# Reading the interface of a minibinder for a bacterial monooxygenase

The target is a bacterial antibiotic biosynthesis monooxygenase.

Target sequence: MSQIAIIVEFQLEPGKQAQFEKLIRAHAERSLKEEKGCLRFEVLQAIDSDGSLIADCIWLTELYESAEAVKEHEDSPRMPILGEAIGSLVANKRLIKAAII

Starting binder: SLISAANPLTSMIDENGGKLGIEYNVEKDTVFITFLWKGTYWSIDGDYDPKKDSVVIEFPKDDDPADAKEAFETLKKTFSENGVTLESYTIAQ

Here is the predicted structure of the unmutated complex.
């Protein structure tokens, strides 16, 4: 049973970061609190090599104990609702799923 | 019970243009309510009493009190129609 990392890069519509952060922090907190298989869920402000903020770019890093835990997260009732709520805030999304080796 | 009411509650909210997700922790008798209504996303904590089929809920710290009251009254009406009492709410500090 391999632990699974999920990394998500969000490019946000201009001016939407504060609204997006409120929604995604609530989602992160809920995942950590209520999903036994959710081991880490971090909401990250993108920064450049000098440490300056990259506007409208938020990353998530998530760690799950197993592929089964990922499925339980993905199947939760809040996931499609969150997706609808953030849809107009997100210009582009890139998701990477990887097993810990 | 809250479990048997979850699908009817979701269907009723969906028919009225909202989205409702209910997640129940049987070990702790806690409930998470995700409610998208009138363009606002609500992440609500709750405590369920299975003997009374009742829930008390807490809205997040940043919620506007007037908006929370409206959301609560909408949820309370819908829950009551499905045999679950939403007793009261608070707003987190």
């Amino acid at each position: 049973m391999s632990q699974i990392a999920i990394i998500v890069e969000f490019q946000l519509e201009p001016g939407k970061q504060a609204q997006f952060e409120k929604l995604i922090r609530a989602h992160a907190e809920r995942s950590l609190k209520e999903e036994k298989g959710c081991l880490r869920f971090e909401v990250l402000q993108a920064i450049d090599s000098d440490g300056s903020l990259i506007a409208d770019c938020i990353w998530l890093t998530e760690l799950y104990e197993s592929a089964e835990a990922v499925k339980e997260h993905e199947d939760s009732p809040r996931m499609p609702i969150l997706g609808e709520a953030i849809g107009s805030l997100v210009a582009n999304k890139r998701l990477i799923k990887a097993a810990i080796i | 019970s809250l479990i048997s009411a979850a699908n009817p509650l979701t269907s009723m909210i969906d028919e009225n243009g909202g989205k409702l997700g209910i997640e129940y922790n049987v070990e702790k008798d806690t409930v998470f309510i995700t409610f998208l209504w009138k363009g606002t996303y609500w992440s609500i904590d709750g405590d369920y009493d299975p003997k009374k089929d009742s829930v008390v809920i807490e809205f997040p710290k940043d919620d506007d009190p007037a908006d929370a009251k409206e959301a609560f009254e909408t949820l309370k009406k819908t829950f009551s129609e499905n045999g679950v009492t939403l007793e009261s709410y608070t707003i987190a500090q």

Every structure and outcome described here comes from computation, and none has been measured.

## The binder's strands and loops

Would L36->M/D45->N/D62->I make the binder hold the target any differently from the starting design?

Prediction: Yes, far more weakly. Binder L36 rests against target I81, E84 and A85, and methionine loses I81. Binder D45 forms a salt bridge with target R30, which neutral asparagine only grazes. Binder position 62 has no lasting contact either way. Both losses could matter, but the swaps cannot be judged separately. The template, meaning the best design so far, remains the starting one.

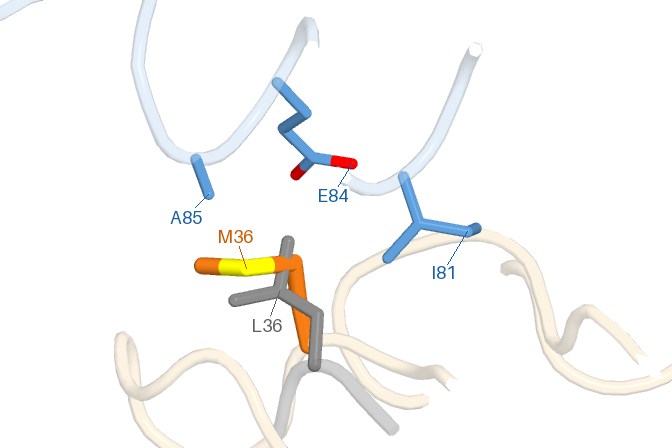
Binder L36->M beside target I81, E84 and A85, with the old side chain gray, the new one orange and target residues blue. Each close-up shows one of several predicted models, with close polar atoms joined by dashes; the text goes by what most predictions agree on, which may be fewer bonds.

Can L9->K be regarded as beneficial for engaging the target?

Prediction: No, it is detrimental. L9, on the binder's first strand, makes no regular contact, and lysine only brushes target D75. Binder K19 even gains a salt bridge with target E84, so the contacts do not explain the decline.

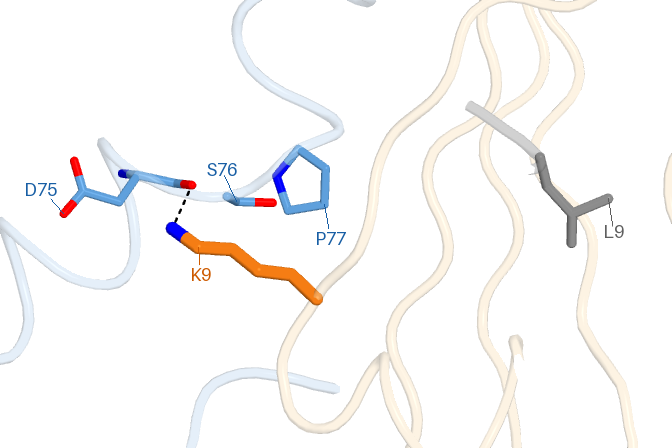
Binder L9->K near target D75, S76 and P77, with the old binder laid onto the new pose.

Does E23->Y/N25->A/E27->V hurt or help binding?

Prediction: It hurts greatly, and the mutant cannot be placed reliably on the target. In the template, second-strand E23 lies against target P77 and pairs with target R78, N25 skims target E34, and loop residue E27 pairs with target K36. Removing acids that face these basic residues is a plausible cause, though no single swap can be blamed.

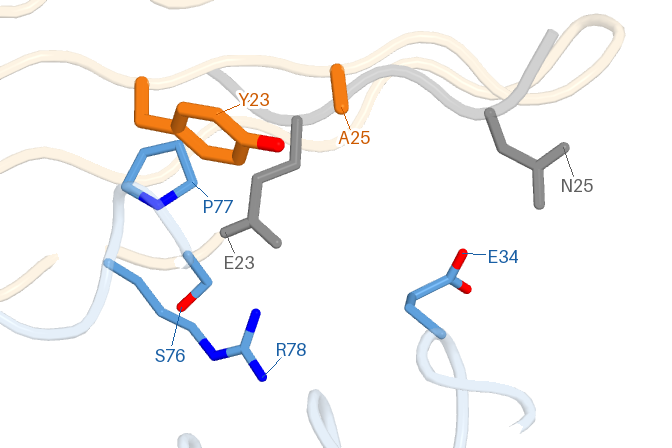
Binder E23->Y/N25->A laid onto the earlier pose, near target E34, S76, P77 and R78.

## The sheet facing target P77, I81 and R30

Would G21->A change how the binder holds the target?

Prediction: Yes, it binds more strongly. Binder G21, on the second strand, hardly reaches target P77 and I81. Alanine adds a methyl group that settles against the P77 ring, probably filling a small nonpolar gap. This mutant becomes the template.

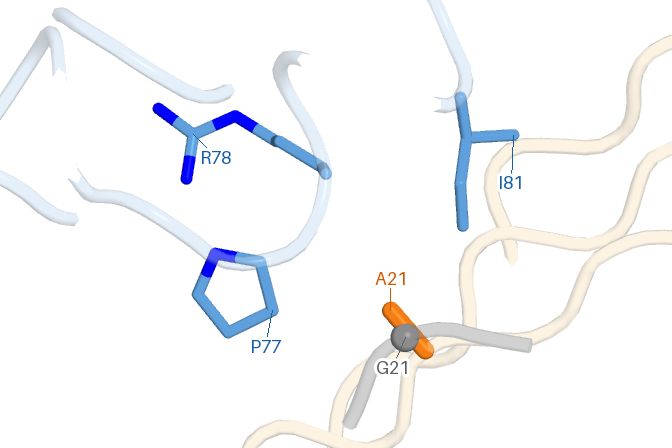
Binder G21->A beside target P77, R78 and I81.

Is I44->E beneficial for engaging the target?

Prediction: No, it is highly detrimental. Either side chain at this fourth-strand position only grazes target R30. Binder E23 gains contacts with target S76 and R78, and binder N25 with target E34, so the interface offers no clear explanation. Perhaps the isoleucine supports the binder's own fold. The template keeps I44.

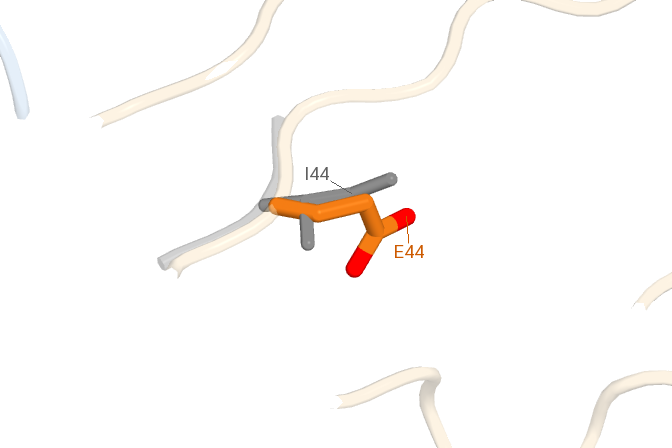
Binder I44->E, with no target residue close enough to draw.

Does L20->A help or hurt binding?

Prediction: Neither. Leucine and alanine at this second-strand position both make only glancing contact with target I81, so trimming probably costs little. Binder K19 gains a salt bridge with target E84, while binder D63 loses its bridge to target K22. The swap is not kept.

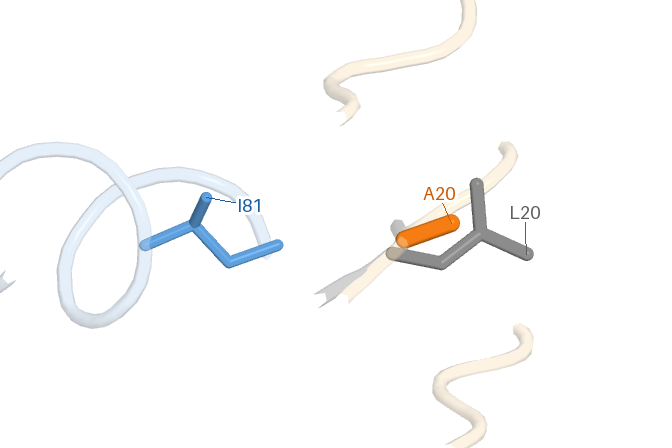
Binder L20->A near target I81.

Would E23->Y/F32->D/D45->S bind any differently from the template?

Prediction: Yes, far more weakly, with no trustworthy bound arrangement. In the template, E23 pairs with target R78, third-strand F32 lies against target R30, E34 and R78, and D45 pairs with target R30 and K33. Replacing them together probably removes too much support around these basic residues, although each swap's share is unknown.

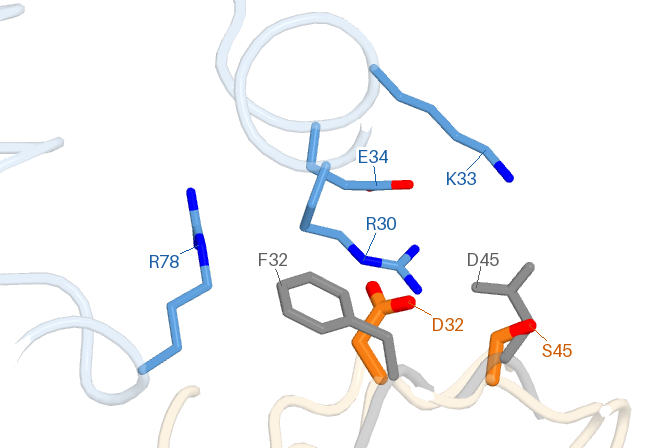
Binder F32->D/D45->S laid onto the earlier pose, near target R30, K33, E34 and R78.

Can A21->L be counted as beneficial for binding?

Prediction: No, it is detrimental. Leucine reaches target R78 and I81 as well as P77, but binder E23 loses its packing against P77, and binder T34 against R78. The larger side chain seems to crowd its neighbours. Alanine fares better than both glycine and leucine, and it stays.

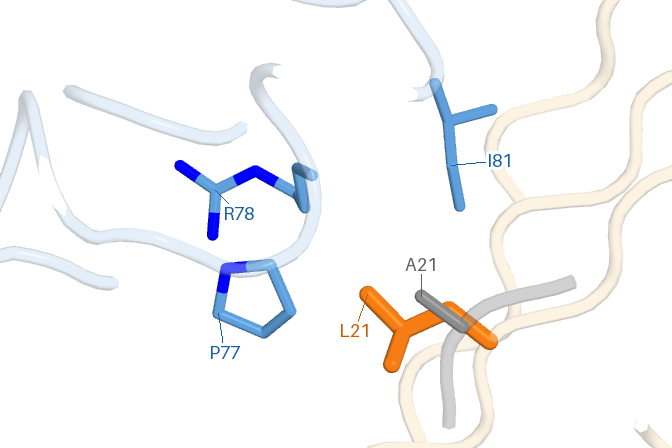
Binder A21->L beside target P77, R78 and I81.

## Charged partners and the rim

Does D45->E hurt or help binding?

Prediction: Neither. The longer acid, on the binder's fourth strand, keeps the salt bridge with target K33 but loses the one with R30. A negative charge near this basic patch may matter more than its exact pairing. The template retains D45.

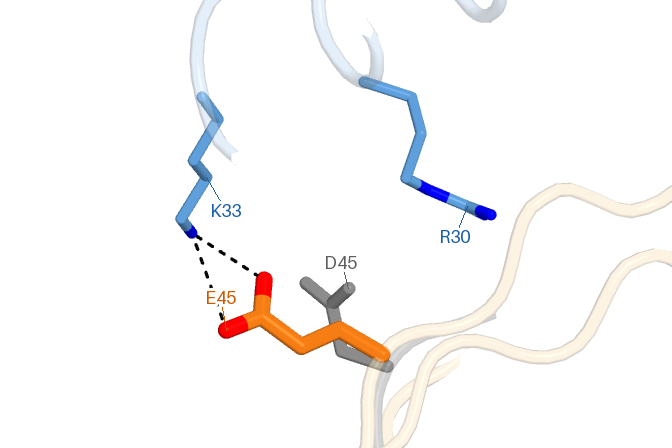
Binder D45->E beside target R30 and K33.

Would D63->E alter the binder's hold on the target?

Prediction: No, it binds essentially no differently. Both acids form a salt bridge with target K22, presumably because the binder's loop can accommodate the extra length. Binder K19 also pairs with target E84, to no evident benefit. D63 stays.

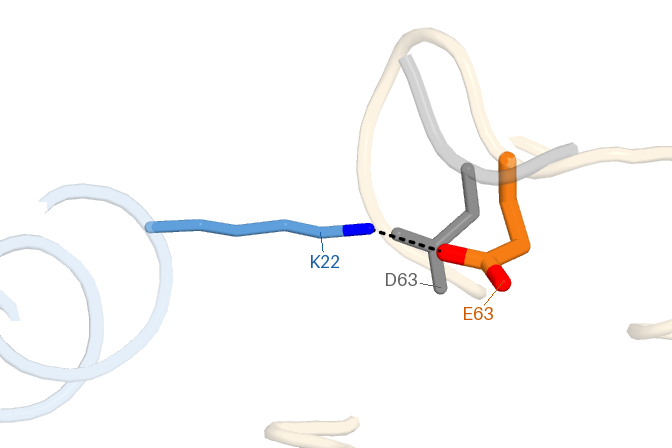
Binder D63->E beside target K22.

Can L20->W be regarded as beneficial for engaging the target?

Prediction: No, it is detrimental. Despite its bulk, tryptophan only brushes target I81, as leucine does, and binder K19 again pairs with target E84. These contacts leave the result unexplained. Since alanine is tolerated here, the large ring may fit poorly within the binder itself. L20 stays.

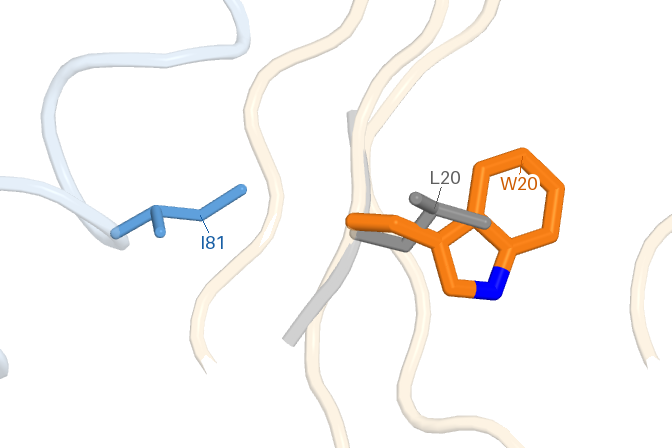
Binder L20->W near target I81.

## The faces of the target helices

Does L9->K/F32->S/S43->D hurt or help binding?

Prediction: It helps. Binder K9 now leans on target P77. Binder S32 gives up phenylalanine's contacts with target E34 and R78, but still touches R30 and adds a hydrogen bond to it. On the fourth strand, binder D43 replaces serine's hydrogen bond to R30 with a salt bridge and rests against target A26. Binder K19 also pairs with target E84, and binder E23 hydrogen-bonds to target S76.

More complementary polar partners for target R30 are a reasonable explanation, but no swap earns the credit alone, and L9->K by itself is unfavorable in the starting design. All three swaps enter the template.

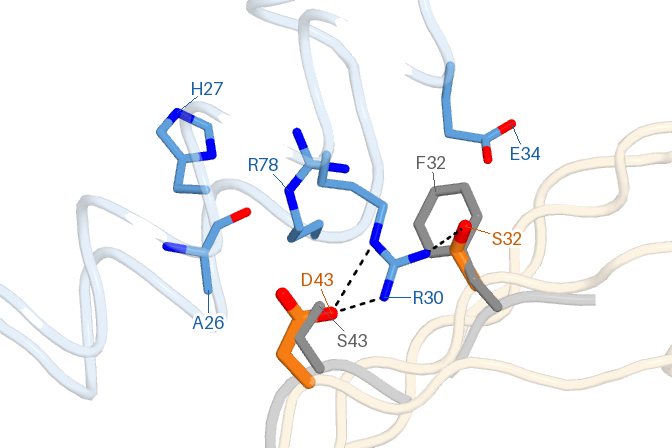
Binder F32->S/S43->D among target A26, H27, R30, E34 and R78.

Would Y41->R leave the binder binding any differently from this template?

Prediction: Yes, far more weakly, and no dependable complex emerges. Binder Y41, on the fourth strand, nestles among target L23, I81, L82 and A85. This nonpolar patch suits an aromatic ring and probably cannot compensate for burying arginine's charge. Y41 stays.

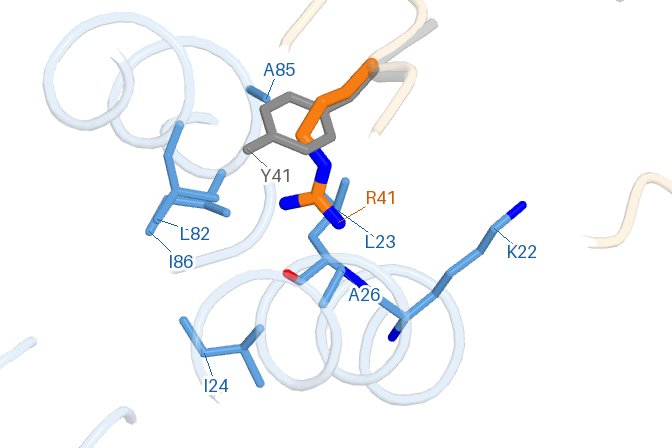
Binder Y41->R laid onto the earlier pose, near target residues including L23, A26, L82 and A85.

Is K19->S/Y41->R/D45->M beneficial for engaging the target?

Prediction: No, it is highly detrimental, and the binder's placement is again uncertain. Besides losing Y41, the mutant gives up K19, which lies along target I81 and pairs with target E84, and D45, which pairs with target R30 and K33. Y41->R alone causes a large decline, so this says little about the other swaps.

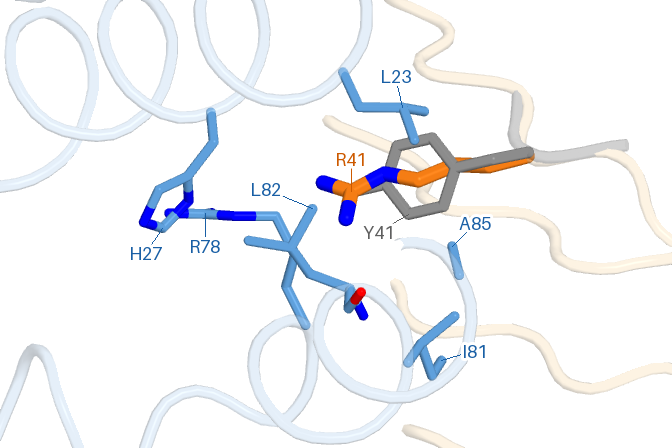
Binder Y41->R in the combined mutant, laid onto the earlier pose near target L23, I81, L82 and A85.

Does D45->A help or hurt binding?

Prediction: It hurts. Alanine loses the salt bridges with target R30 and K33 and has no stable contact of its own. R30 trades its hydrogen bond with binder S32 for bonds to binder T34 and the backbone of I33. These apparently cannot replace the charge, a reading consistent with glutamate being tolerated here. D45 stays.

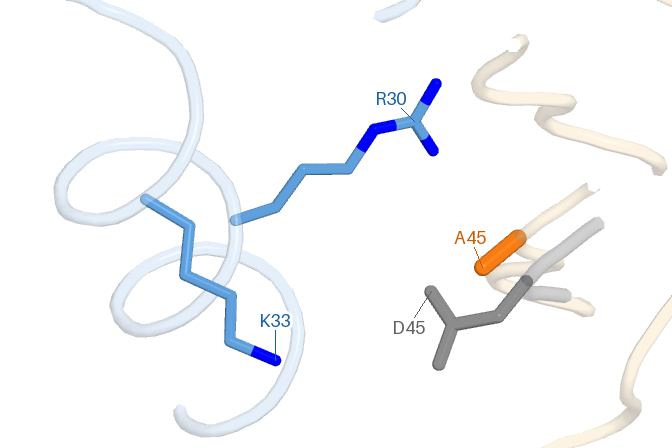
Binder D45->A near target R30 and K33.

Would S32->D/T40->I/D43->A change how the binder holds the target?

Prediction: Yes, it binds more weakly. Binder D32 still touches target R30, but loses serine's hydrogen bond and sits near negatively charged target E34. Binder A43 loses the bridge to R30 and scarcely reaches target A26, while binder position 40 has no lasting contact either way. Binder D45 also loses its bridges, as R30 bonds to binder T34 and the I33 backbone. Repulsion and lost pairing may both contribute. The template is unchanged.

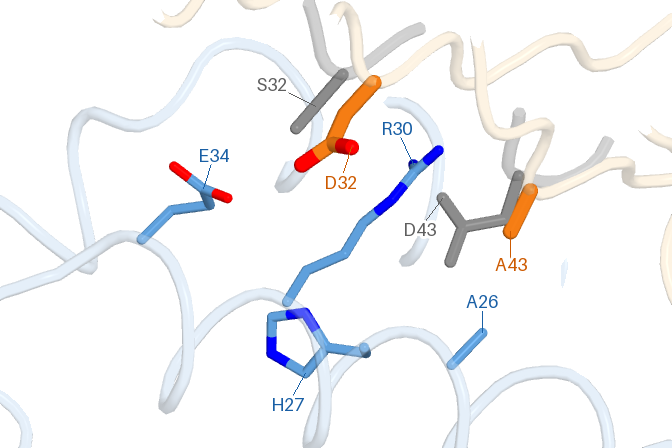
Binder S32->D/D43->A near target A26, H27, R30 and E34.

Can S32->D alone be regarded as beneficial for binding?

Prediction: No, it is detrimental. Aspartate turns serine's hydrogen bond with target R30 into a salt bridge, but also brings its charge close to target E34. That repulsion probably outweighs the gain, whereas neutral serine can engage R30 without it. S32 stays.

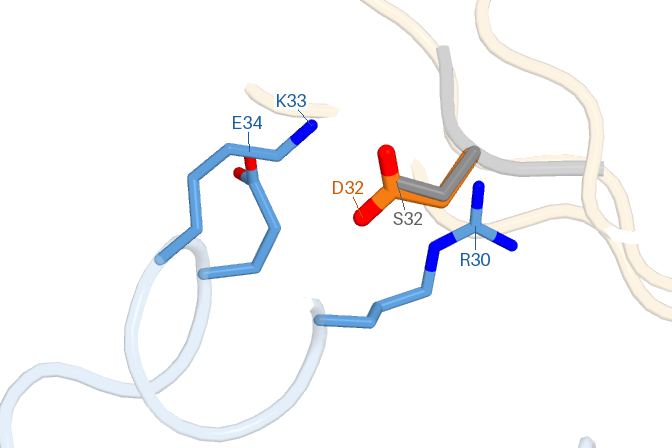
Binder S32->D beside target R30, K33 and E34.

## The binder's first strand

Does D14->L hurt or help binding?

Prediction: It helps. Neither residue at this binder position keeps contact with the target, so the interface does not explain the gain. Leucine generally suits a strand better than aspartate and may steady the binder's sheet. This mutant becomes the template.

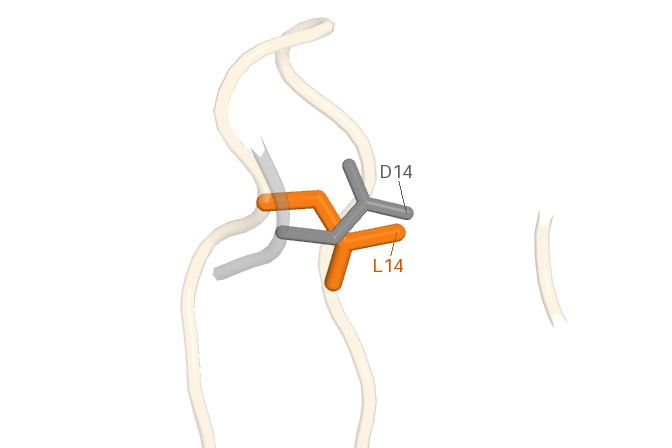
Binder D14->L, with no target residue close enough to draw.

## The whole interface

The best design overall carries L9->K/D14->L/G21->A/F32->S/S43->D. It is predicted to bind far better than the starting design, and its interface is modelled with confidence.

Final binder: SLISAANPKTSMILENGGKLAIEYNVEKDTVSITFLWKGTYWDIDGDYDPKKDSVVIEFPKDDDPADAKEAFETLKKTFSENGVTLESYTIAQ

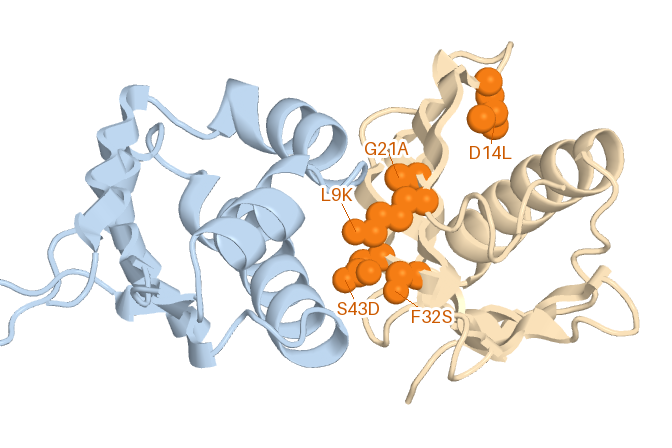
The final complex, with the target pale blue, the binder pale orange and side chains that differ from the start as orange spheres.

The predictions favor a nonpolar center flanked by matched charges. Aromatic binder Y41 covers target L23, I81, L82 and A85, with binder T34 and L36 also meeting I81. Target P77 is best served by a small side chain, alanine, at binder position 21.

Around target R30 and K33, they favor an acid at binder position 45, together with acidic D43 and neutral, polar S32. The backbone of binder I44 also hydrogen-bonds to R30. Elsewhere in the final model, binder E23 pairs with target R78, binder K19 with target E84, and binder K9 with target E72, though no mutant isolates the value of these pairs. Away from the contacts, leucine is preferred to aspartate at binder position 14.

On the binder, the predictions argue against arginine at 41, bulky swaps such as tryptophan at 20 or leucine at 21, glutamate at 44, loss of the charge at 45, and an acid at 32, where target E34 lies close by.